# Binder residues at the interface with a Stage 0 sporulation protein A homolog

The target was a Stage 0 sporulation protein A homolog from Eubacteriales.

Target sequence: MLKRKPVVLLIEDNENVNAANRQLLEREGYTVRIARSIAEAKRHTTGEEKVALLDIDLPDSDGLSFLPELCHLTDAVLVLSGNKEAAAMAVEGGAQGFIGKPYRLDELCRKVRTLVEPENAATAGRTQACQILPAFQQTKR

Starting binder sequence: MEKLSKKEKIIVLFWLKEQFYYYAKENGLGGPDELFKKFKKEFYSQPEKLESYNDIWDFFLDWLKR

Predicted complex (target, then binder):
């Protein structure tokens, strides 16, 4: 069987943003799935996702309300928003990171890689005690 | 990361359009649509020199300072 690529879920309605983030993440060796709404994400999230990128600026629902469920369904969640006030609420909701808009694509790539790192995968049996990093409090093993 | 193809650069350009609005808002810049149209023309004049995500981002920020 071919090597299984880590799965990244993009929850984002903007086609230009999705095209660029898919391109970036596929070039890094990830499988990318896209949900264009919270409803689509609820239907399509399988539990296989290593990282979910949740854009909470979606017009059709409150992305922060979905965050706790998404954190339960996936291994890690990065929240994206143009609203600086959302960072604290994202962490309180269980997000492992926050990316403010506008953002650099290489910064996005690095944050995703940090959450997927082979060292973290090797310790995949660890509890959710590490869910808050310390930019984001980081817990080492 | 490997160099971007022409098609891949265009994908980044239209992603920049979306980031442009947030950057303009944060820096008090007016008329983002008009500025992006001018930026796009200059972007297409230099496709071979803009080879990476960072090259394109740095070009965008430098252009905004002019």
């Amino acid at each position: 069987m071919l090597k299984r690529k880590p799965v990244v879920l993009l929850i984002e309605d903007n086609e230009n943003v999705n095209a660029a983030n898919r391109q970036l993440l596929e070039r890094e060796g990830y499988t990318v799935r896209i949900a264009r709404s919270i409803a689509e994400a609820k239907r399509h999230t399988t539990g296989e996702e290593k990282v979910a990128l949740l854009d909470i600026d979606l017009p059709d629902s409150d992305g922060l309300s979905f965050l706790p469920e998404l954190c339960h369904l996936t291994d890690a969640v990065l929240v994206l928003s143009g609203n600086k006030e959302a960072a604290a609420m994202a962490v309180e909701g269980g997000a492992q990171g926050f990316i403010g808009k506008p953002y650099r694509l290489d910064e996005l790539c690095r944050k995703v890689r940090t959450l997927v790192e082979p060292e973290n995968a090797a310790t995949a049996g660890r509890t959710q005690a590490c869910q808050i990093l310390p930019a984001f409090q980081q817990t080492k093993r | 990361m490997e160099k971007l193809s022409k098609k891949e650069k265009i994908i980044v350009l239209f992603w920049l359009k979306e980031q442009f609005y947030y950057y303009a808002k944060e820096n008090g810049l007016g008329g983002p649509d008009e500025l992006f149209k001018k930026f796009k023309k200059e972007f297409y004049s230099q496709p071979e020199k803009l080879e990476s995500y960072n090259d394109i981002w740095d070009f965008f920020l430098d252009w905004l300072k002019r």

Both the structures and the binding effects reported here were computed, not measured: each effect was judged from a predicted model of the complex and the scores of its interface.

## The binder's first and third helices

The starting design was the first incumbent. In the p.Trp15Phe, p.Glu26Gln, p.Asn54Ser variant, predicted recognition of the target was about equal to that of the incumbent, which was therefore kept. Binder Trp15, in the first helix, lay against target Val17, Ala20, Tyr103 and Leu105 and hydrogen-bonded to Tyr103. Phenylalanine kept the packing but not the hydrogen bond. At the end of the same helix, Gln26 exchanged a salt bridge with target Lys84 for hydrogen bonds to the backbone of Gly82 and Lys101. Ser54, in the third helix, still hydrogen-bonded to target Arg104 but no longer packed against Asp106. These gains and losses may roughly have cancelled.

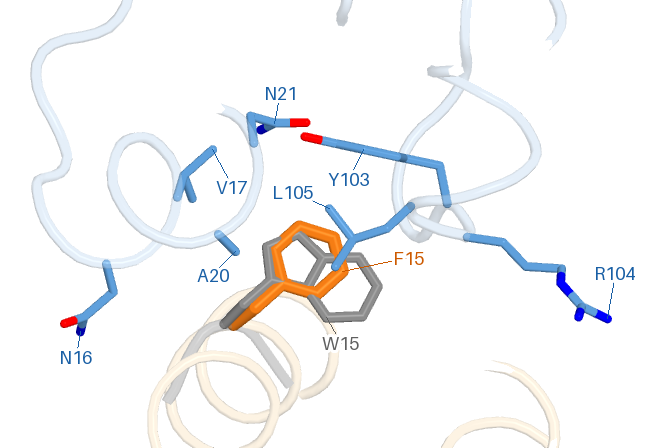
Close-up of p.Trp15Phe, with the old side chain in gray, the new one in orange and target residues, including Val17, Ala20, Tyr103 and Leu105, in blue. The close-ups each come from a single predicted structure, whose polar contacts are dashed; the discussion ignores those that don't recur across predictions.

With p.Tyr23Val and p.Tyr53Trp in place, the binder was predicted to grip the target far more loosely than the incumbent, so neither replacement was carried forward. Val23, in the first helix, still touched target Pro102. In the third helix, Tyr53 had hydrogen-bonded to target Gln23 and packed on Leu24, Arg27 and Leu105; Trp53 kept Leu24 and Leu105 and reached Asp106, but lost Gln23 and Arg27. Tryptophan has no hydroxyl group, which may have contributed. The two replacements were not separated.

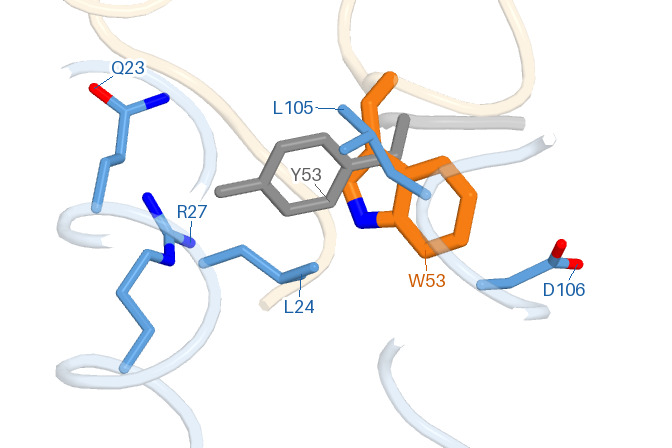
Close-up of p.Tyr53Trp, with target residues Gln23, Leu24, Arg27, Leu105 and Asp106.

Variant p.Glu18Gln, p.Leu35Met was annotated, from its modelled complex, as affinity-enhancing, and it became the new incumbent. Glu18, in the first helix, had hydrogen-bonded to target Asn14 and Asn16 and packed on both and on Val17. Gln18 kept only the packing on Val17. Residue 35, in the second helix, had no steady target contact before or after. The contacts alone therefore do not explain the gain. Removing a negative charge at position 18 may have helped, but the pair was tested together.

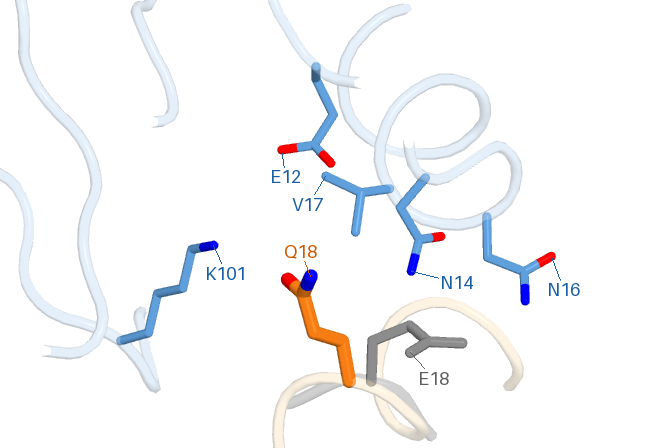
Close-up of p.Glu18Gln, with target residues Asn14, Asn16, Val17 and Lys101 among those drawn.

The p.Tyr22Asp, p.Leu61Ile variant was built from this incumbent. Toward the target, it was predicted to be much the weaker binder, and the incumbent stayed. Tyr22, in the first helix, had hydrogen-bonded to target Asp57 and packed on Gly82 and Lys101. Asp22 made no steady contact, and Glu26 lost its salt bridge with target Lys84. Residue 61, in the third helix, touched nothing on the target in either form. The likeliest reason is the loss of tyrosine's large aromatic side chain, which the small aspartate could not replace.

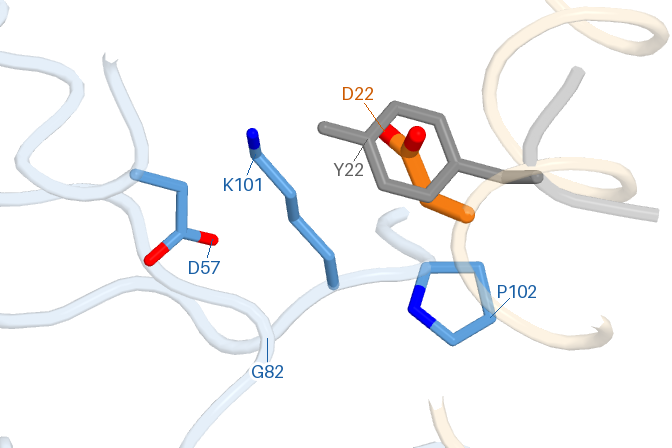
Close-up of p.Tyr22Asp, with target residues Asp57, Gly82, Lys101 and Pro102.

## The first-helix face and the aromatic pair of the third helix

The predicted effect of p.Ile11Thr and p.Phe14Tyr on binding was neutral, and the incumbent was unchanged. Both residues sit in the first helix. Thr11 packed on target Ala19, Ala20 and Gln23, just as Ile11 had, and Tyr14 stayed against Asn16, as Phe14 had. The unchanged contacts agree with the outcome: the smaller, more polar threonine still fitted against these residues, and the added hydroxyl of tyrosine was tolerated beside polar Asn16.

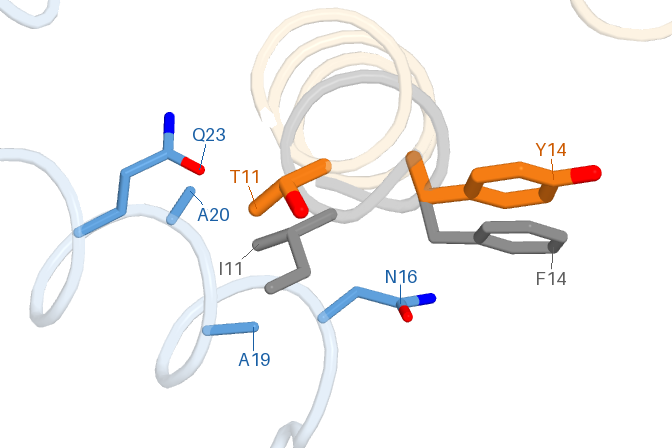
Close-up of p.Ile11Thr and p.Phe14Tyr, with target residues Asn16, Ala19, Ala20 and Gln23.

In the p.Glu2Gly, p.Trp15Phe variant, recognition of the target was predicted to be far poorer than in the incumbent, which was retained. In the N-terminal loop, residue 2 kept the hydrogen bond from its backbone to target Arg27. Phe15 still packed on target Ala20, Tyr103 and Leu105, but contact with Val17 and the hydrogen bond to Tyr103 were gone. Binder Trp57 also came away from target Pro102. The smaller ring may have filled the site less well, yet the same replacement had been neutral in other company, so the size of this drop remains unexplained.

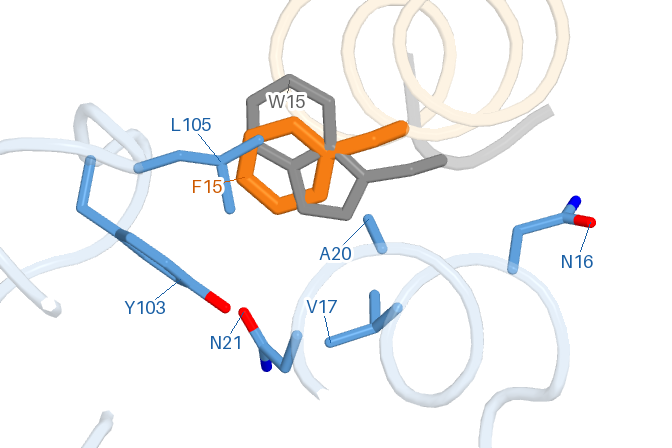
Close-up of p.Trp15Phe, with target residues Val17, Ala20, Tyr103 and Leu105 among those drawn.

With p.Tyr53Arg and p.Trp57Phe in place, the binder was expected to hold the target far more loosely than the incumbent did, and both were dropped. In the third helix, Arg53 kept the hydrogen bond to target Gln23 and packed on Gln23, Leu24 and Leu105, but it brought a positive charge close to target Arg27. Phe57 kept Tyr103 and Arg104 and lost Pro102. Repulsion between like charges is a plausible contributor, although the narrower aromatic at position 57 may also have mattered.

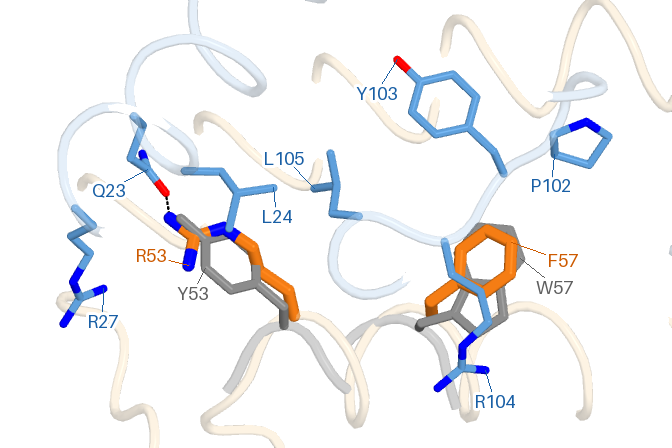
Close-up of p.Tyr53Arg and p.Trp57Phe, with target residues Arg27, Pro102, Tyr103 and Arg104 among those drawn.

Variant p.Ile11Gln, p.Phe14Leu, p.Gln19Tyr was annotated as strongly affinity-lowering in the predictions, so the incumbent stood. All three positions lie in the first helix. Ile11 had packed on target Ala19, Ala20 and Gln23, and Phe14 on Asn16; Gln19 had packed on Pro102 and Tyr103, with a side-chain hydrogen bond to the backbone of Tyr103. The new complex was not modelled reliably enough to read its contacts. Changes in size and polarity at three neighboring sites may have been too much together, but no single one can be blamed.

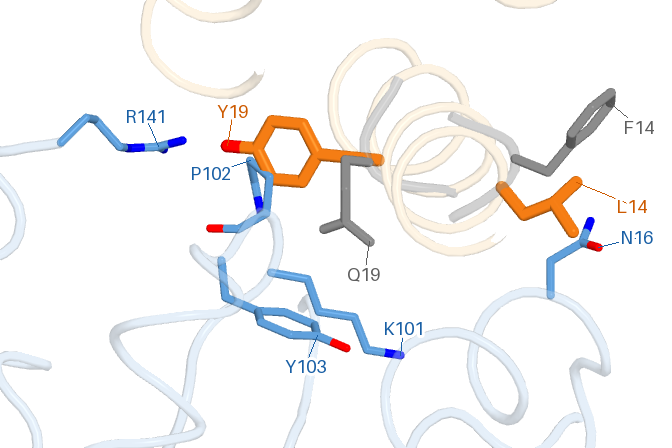
Close-up of p.Gln19Tyr and p.Phe14Leu, with the variant laid onto the earlier design's pose and target residues Asn16, Pro102 and Tyr103 among those drawn.

The p.Ile11Leu, p.Gln18Asn, p.Tyr22Arg variant was also built from the incumbent. Its predicted binding was much the weaker, and the incumbent was kept. These first-helix residues had met target Ala19, Ala20 and Gln23 (Ile11), Val17 (Gln18), and Asp57, Gly82 and Lys101 (Tyr22). No dependable arrangement emerged for the new side chains. Arg22 gave up the aromatic ring and placed a positive charge in a site that includes target Lys101, a possible reason, though the other two replacements cannot be excluded.

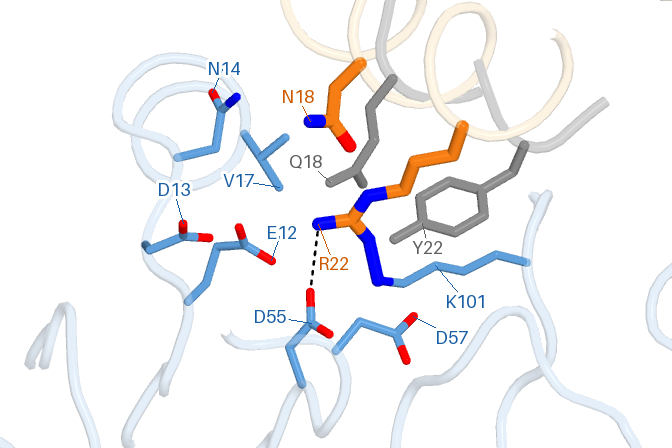
Close-up of p.Tyr22Arg and p.Gln18Asn, with target residues Asn14, Val17, Asp57 and Lys101 among those drawn.

## Helix ends and the N-terminal loop

The predicted effect of p.Phe14Tyr, p.Glu26Asn and p.Asn54Ser on binding was favorable, and all three entered the incumbent. Tyr14 packed on target Asn16 as Phe14 had. Asn26 replaced the salt bridge to target Lys84 with a side-chain hydrogen bond to the backbone of Lys101. Ser54 kept the hydrogen bonds to Arg104 and Asp106 but not the packing on Asp106. Short polar side chains evidently suited positions 26 and 54 in the model; which replacement brought the gain is unresolved.

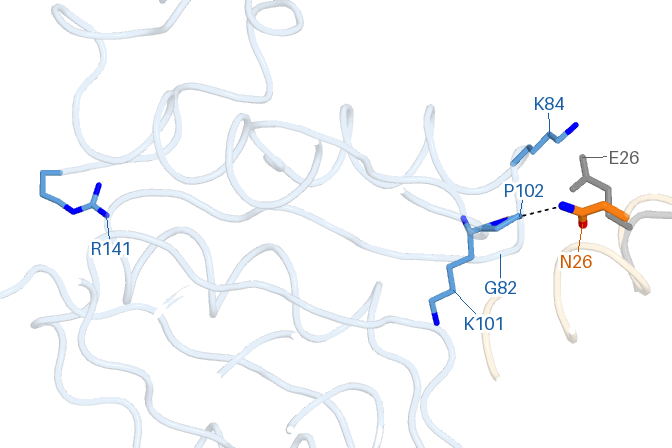
Close-up of p.Glu26Asn, with target residues Gly82, Lys84, Lys101 and Pro102 among those drawn.

In the p.Tyr14Lys, p.Asp55Glu variant, predicted recognition of the target was poorer than in the incumbent, and the incumbent held. Lys14 still packed on target Asn16, while residue 55, in the third helix, had no steady contact in either form. Elsewhere, binder Leu4 lost target Arg27 and Val12 lost Leu105. Lysine offers a flexible charged chain in place of an aromatic ring, which may have made poorer packing at position 14.

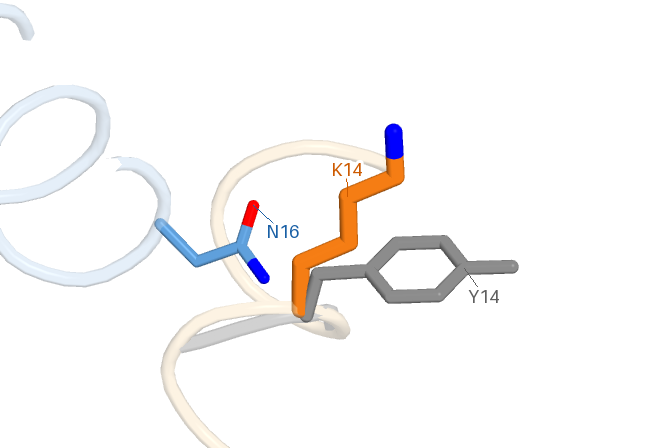
Close-up of p.Tyr14Lys, with target residue Asn16.

With p.Glu2Gln and p.Glu8Trp in place, the binder was predicted to grip the target far more loosely than the incumbent, and neither was adopted. Gln2 had only marginal contact with target Arg27 and lost the backbone hydrogen bond. Glu8, at the start of the first helix, had formed a salt bridge with Arg27 and a backbone hydrogen bond to Gln23. Trp8 packed on Ala20 and Gln23 instead. Losing the negative charge opposite Arg27 is a likely contributor.

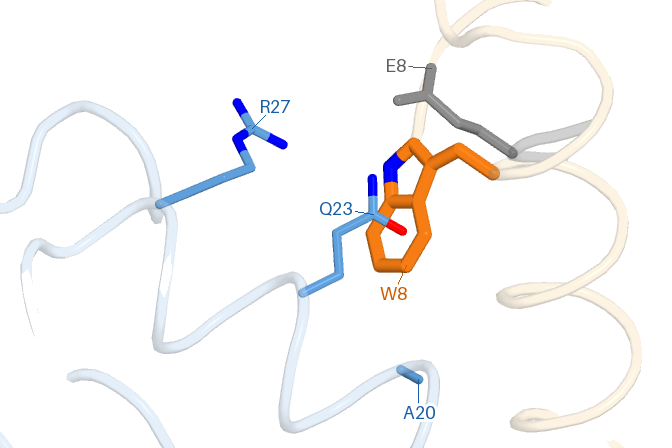
Close-up of p.Glu8Trp, with the old binder laid onto the new pose and target residues Ala20, Gln23 and Arg27.

Variant p.Leu4Glu, p.Tyr22Glu was annotated as strongly affinity-lowering by prediction, leaving the incumbent in place. Leu4, in the N-terminal loop, had packed on target Arg27, and Tyr22 had held Asp57, Gly82 and Lys101. The variant's contacts could not be assigned with confidence. As with the earlier replacements at position 22, the loss of the aromatic ring is a reasonable explanation, with an unknown share due to Glu4.

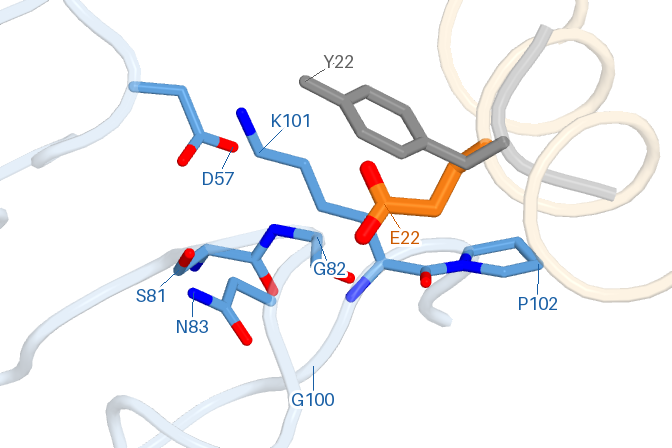
Close-up of p.Tyr22Glu, with the variant laid onto the earlier design's pose and target residues Asp57, Gly82 and Lys101 among those drawn.

The p.Glu2Gly, p.Pro47Ile variant was built from the incumbent. Toward the target, it was predicted to be the stronger binder, and it became the new incumbent. Gly2 retained the backbone hydrogen bond to target Arg27, an interaction that does not need the glutamate side chain. Residue 47, in the second helix, made no steady target contact before or after. The listed contacts thus show why the change was tolerated, but not why it was better.

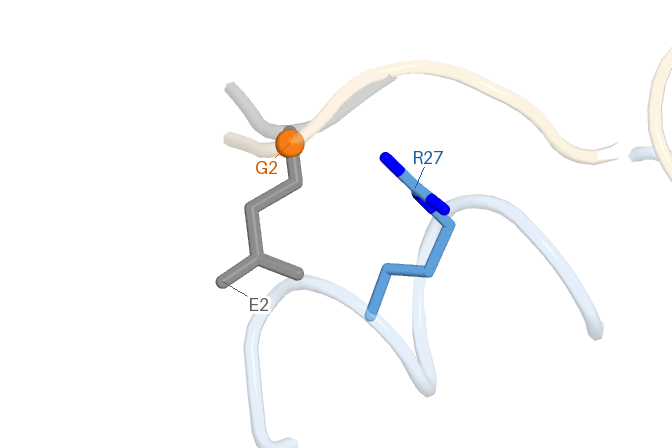
Close-up of p.Glu2Gly, with target residue Arg27.

## Trp57 and the central first-helix face

The predicted effect of p.Asn26Tyr and p.Trp57Ser on binding was detrimental, and the incumbent was not changed. Tyr26 lost the hydrogen bond to the backbone of target Lys101 and found no steady contact. Ser57 kept only Arg104, where Trp57 had also covered Pro102 and Tyr103. Serine is far too small to replace that aromatic surface, a probable part of the loss.

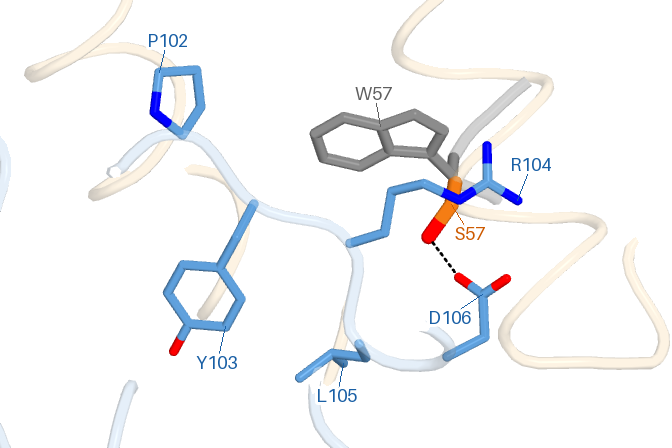
Close-up of p.Trp57Ser, with target residues Pro102, Tyr103 and Arg104 among those drawn.

In the p.Ile11Tyr, p.Tyr14His variant, predicted recognition of the target was far poorer than in the incumbent, which remained. Tyr11 kept target Ala19 and Gln23 but lost Ala20; His14 still packed on Asn16. The bulk of tyrosine may have suited the site beside the small alanines poorly, but so modest a change in contacts does not account for so large a drop.

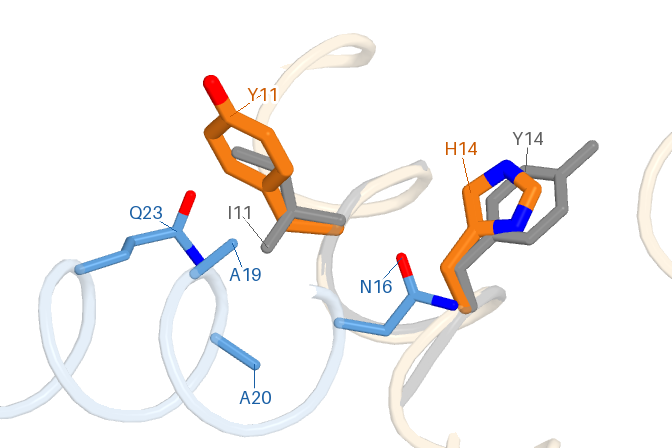
Close-up of p.Ile11Tyr and p.Tyr14His, with target residues Asn16, Ala19, Ala20 and Gln23.

With p.Ile11Thr, p.Trp15Phe and p.Asn26Gln in place, the binder was expected to grip the target about as tightly as the incumbent, so the incumbent was retained. Thr11 preserved all the packing of Ile11. Phe15 preserved that of Trp15 but lost the hydrogen bond to target Tyr103. Gln26 hydrogen-bonded to the backbone of both Gly82 and Lys101, which may have offset that loss.

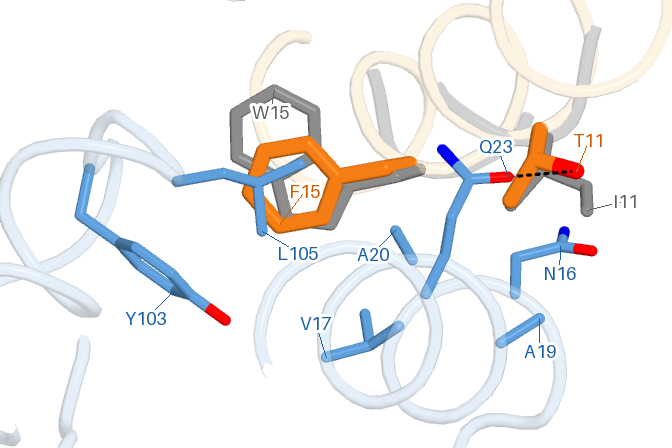
Close-up of p.Trp15Phe and p.Ile11Thr, with target residues Val17, Ala19, Ala20, Gln23 and Tyr103 among those drawn.

Variant p.Gly2Ala, p.Gln18Met was annotated as affinity-lowering in the predictions, and the incumbent stayed. Ala2 kept the backbone hydrogen bond to target Arg27. Met18 packed on Asn14 and Val17 but lost Lys101, and binder Gln19 lost its packing on target Tyr103. A nonpolar side chain may have been less suitable than glutamine next to Asn14 and Lys101.

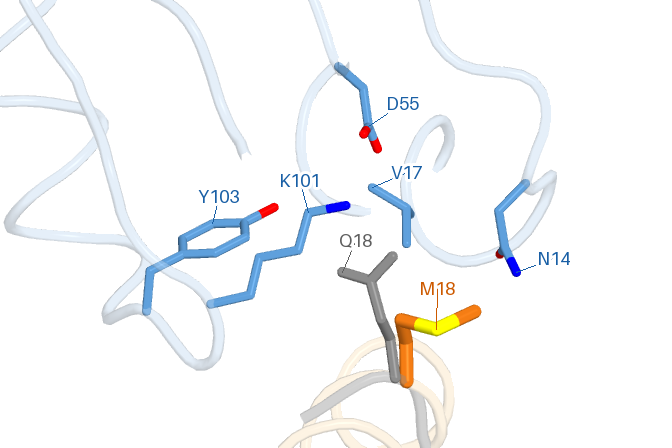
Close-up of p.Gln18Met, with target residues Asn14, Val17, Lys101 and Tyr103 among those drawn.

The p.Trp15Ile, p.Gln18Asp variant was built from the same incumbent. Toward the target, it was predicted to be much the weaker binder, and neither replacement was kept. Trp15 had packed on target Val17, Ala20, Tyr103 and Leu105, and Gln18 on Val17 and Lys101. The new contacts could not be modelled reliably. Isoleucine has no aromatic ring, and aspartate restored a negative charge at position 18; either could have contributed.

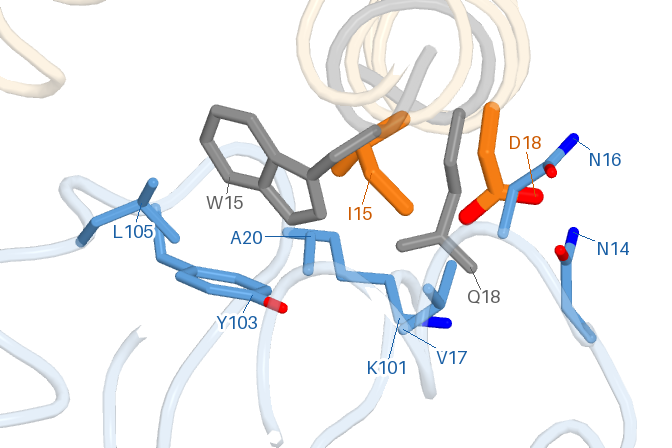
Close-up of p.Trp15Ile and p.Gln18Asp, with target residues Val17, Ala20, Lys101, Tyr103 and Leu105 among those drawn.

The last incumbent was therefore the best design overall, predicted to bind far better than the starting design. It carried p.Glu2Gly, p.Phe14Tyr, p.Glu18Gln, p.Glu26Asn, p.Leu35Met, p.Pro47Ile and p.Asn54Ser.

Final binder sequence: MGKLSKKEKIIVLYWLKQQFYYYAKNNGLGGPDEMFKKFKKEFYSQIEKLESYSDIWDFFLDWLKR

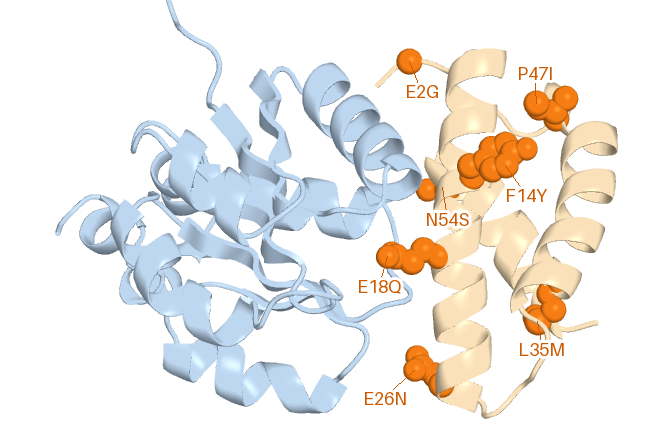
The whole final complex, with the target in pale blue, the binder in pale orange and the side chains that differ from the start as orange spheres.

## What this target wants from a binder

The predictions favor an aromatic core. Tyr22 is the clearest case: aspartate, glutamate and arginine were all far worse there, and aspartate's only companion change touched nothing on the target. Tyr53 and Trp57 also appear important, beside target Gln23 and Arg27 and target Pro102, Tyr103 and Arg104 respectively, though their replacements were always tested in company. At position 15, an aromatic is favored: phenylalanine was neutral twice and far worse once, while isoleucine failed alongside another change.

Around this core, position 11 should be modest in size. Isoleucine and threonine served about equally, whereas glutamine, leucine and tyrosine appeared only in much weaker combinations. Position 14 accepted phenylalanine or tyrosine against target Asn16; leucine, lysine and histidine accompanied losses.

Polar groups matter at the edges. Glutamine is favored at position 18, asparagine or glutamine at 26, and serine at 54. Glu8 should probably keep its negative charge opposite target Arg27, while position 2 seems to contribute through its backbone, with glycine the best form found.

The predictions advise against charged replacements at position 22, a positive charge at 53 near target Arg27, and loss of aromatic surface at 57. Because most replacements were made together, all but the lesson at position 22 remain provisional.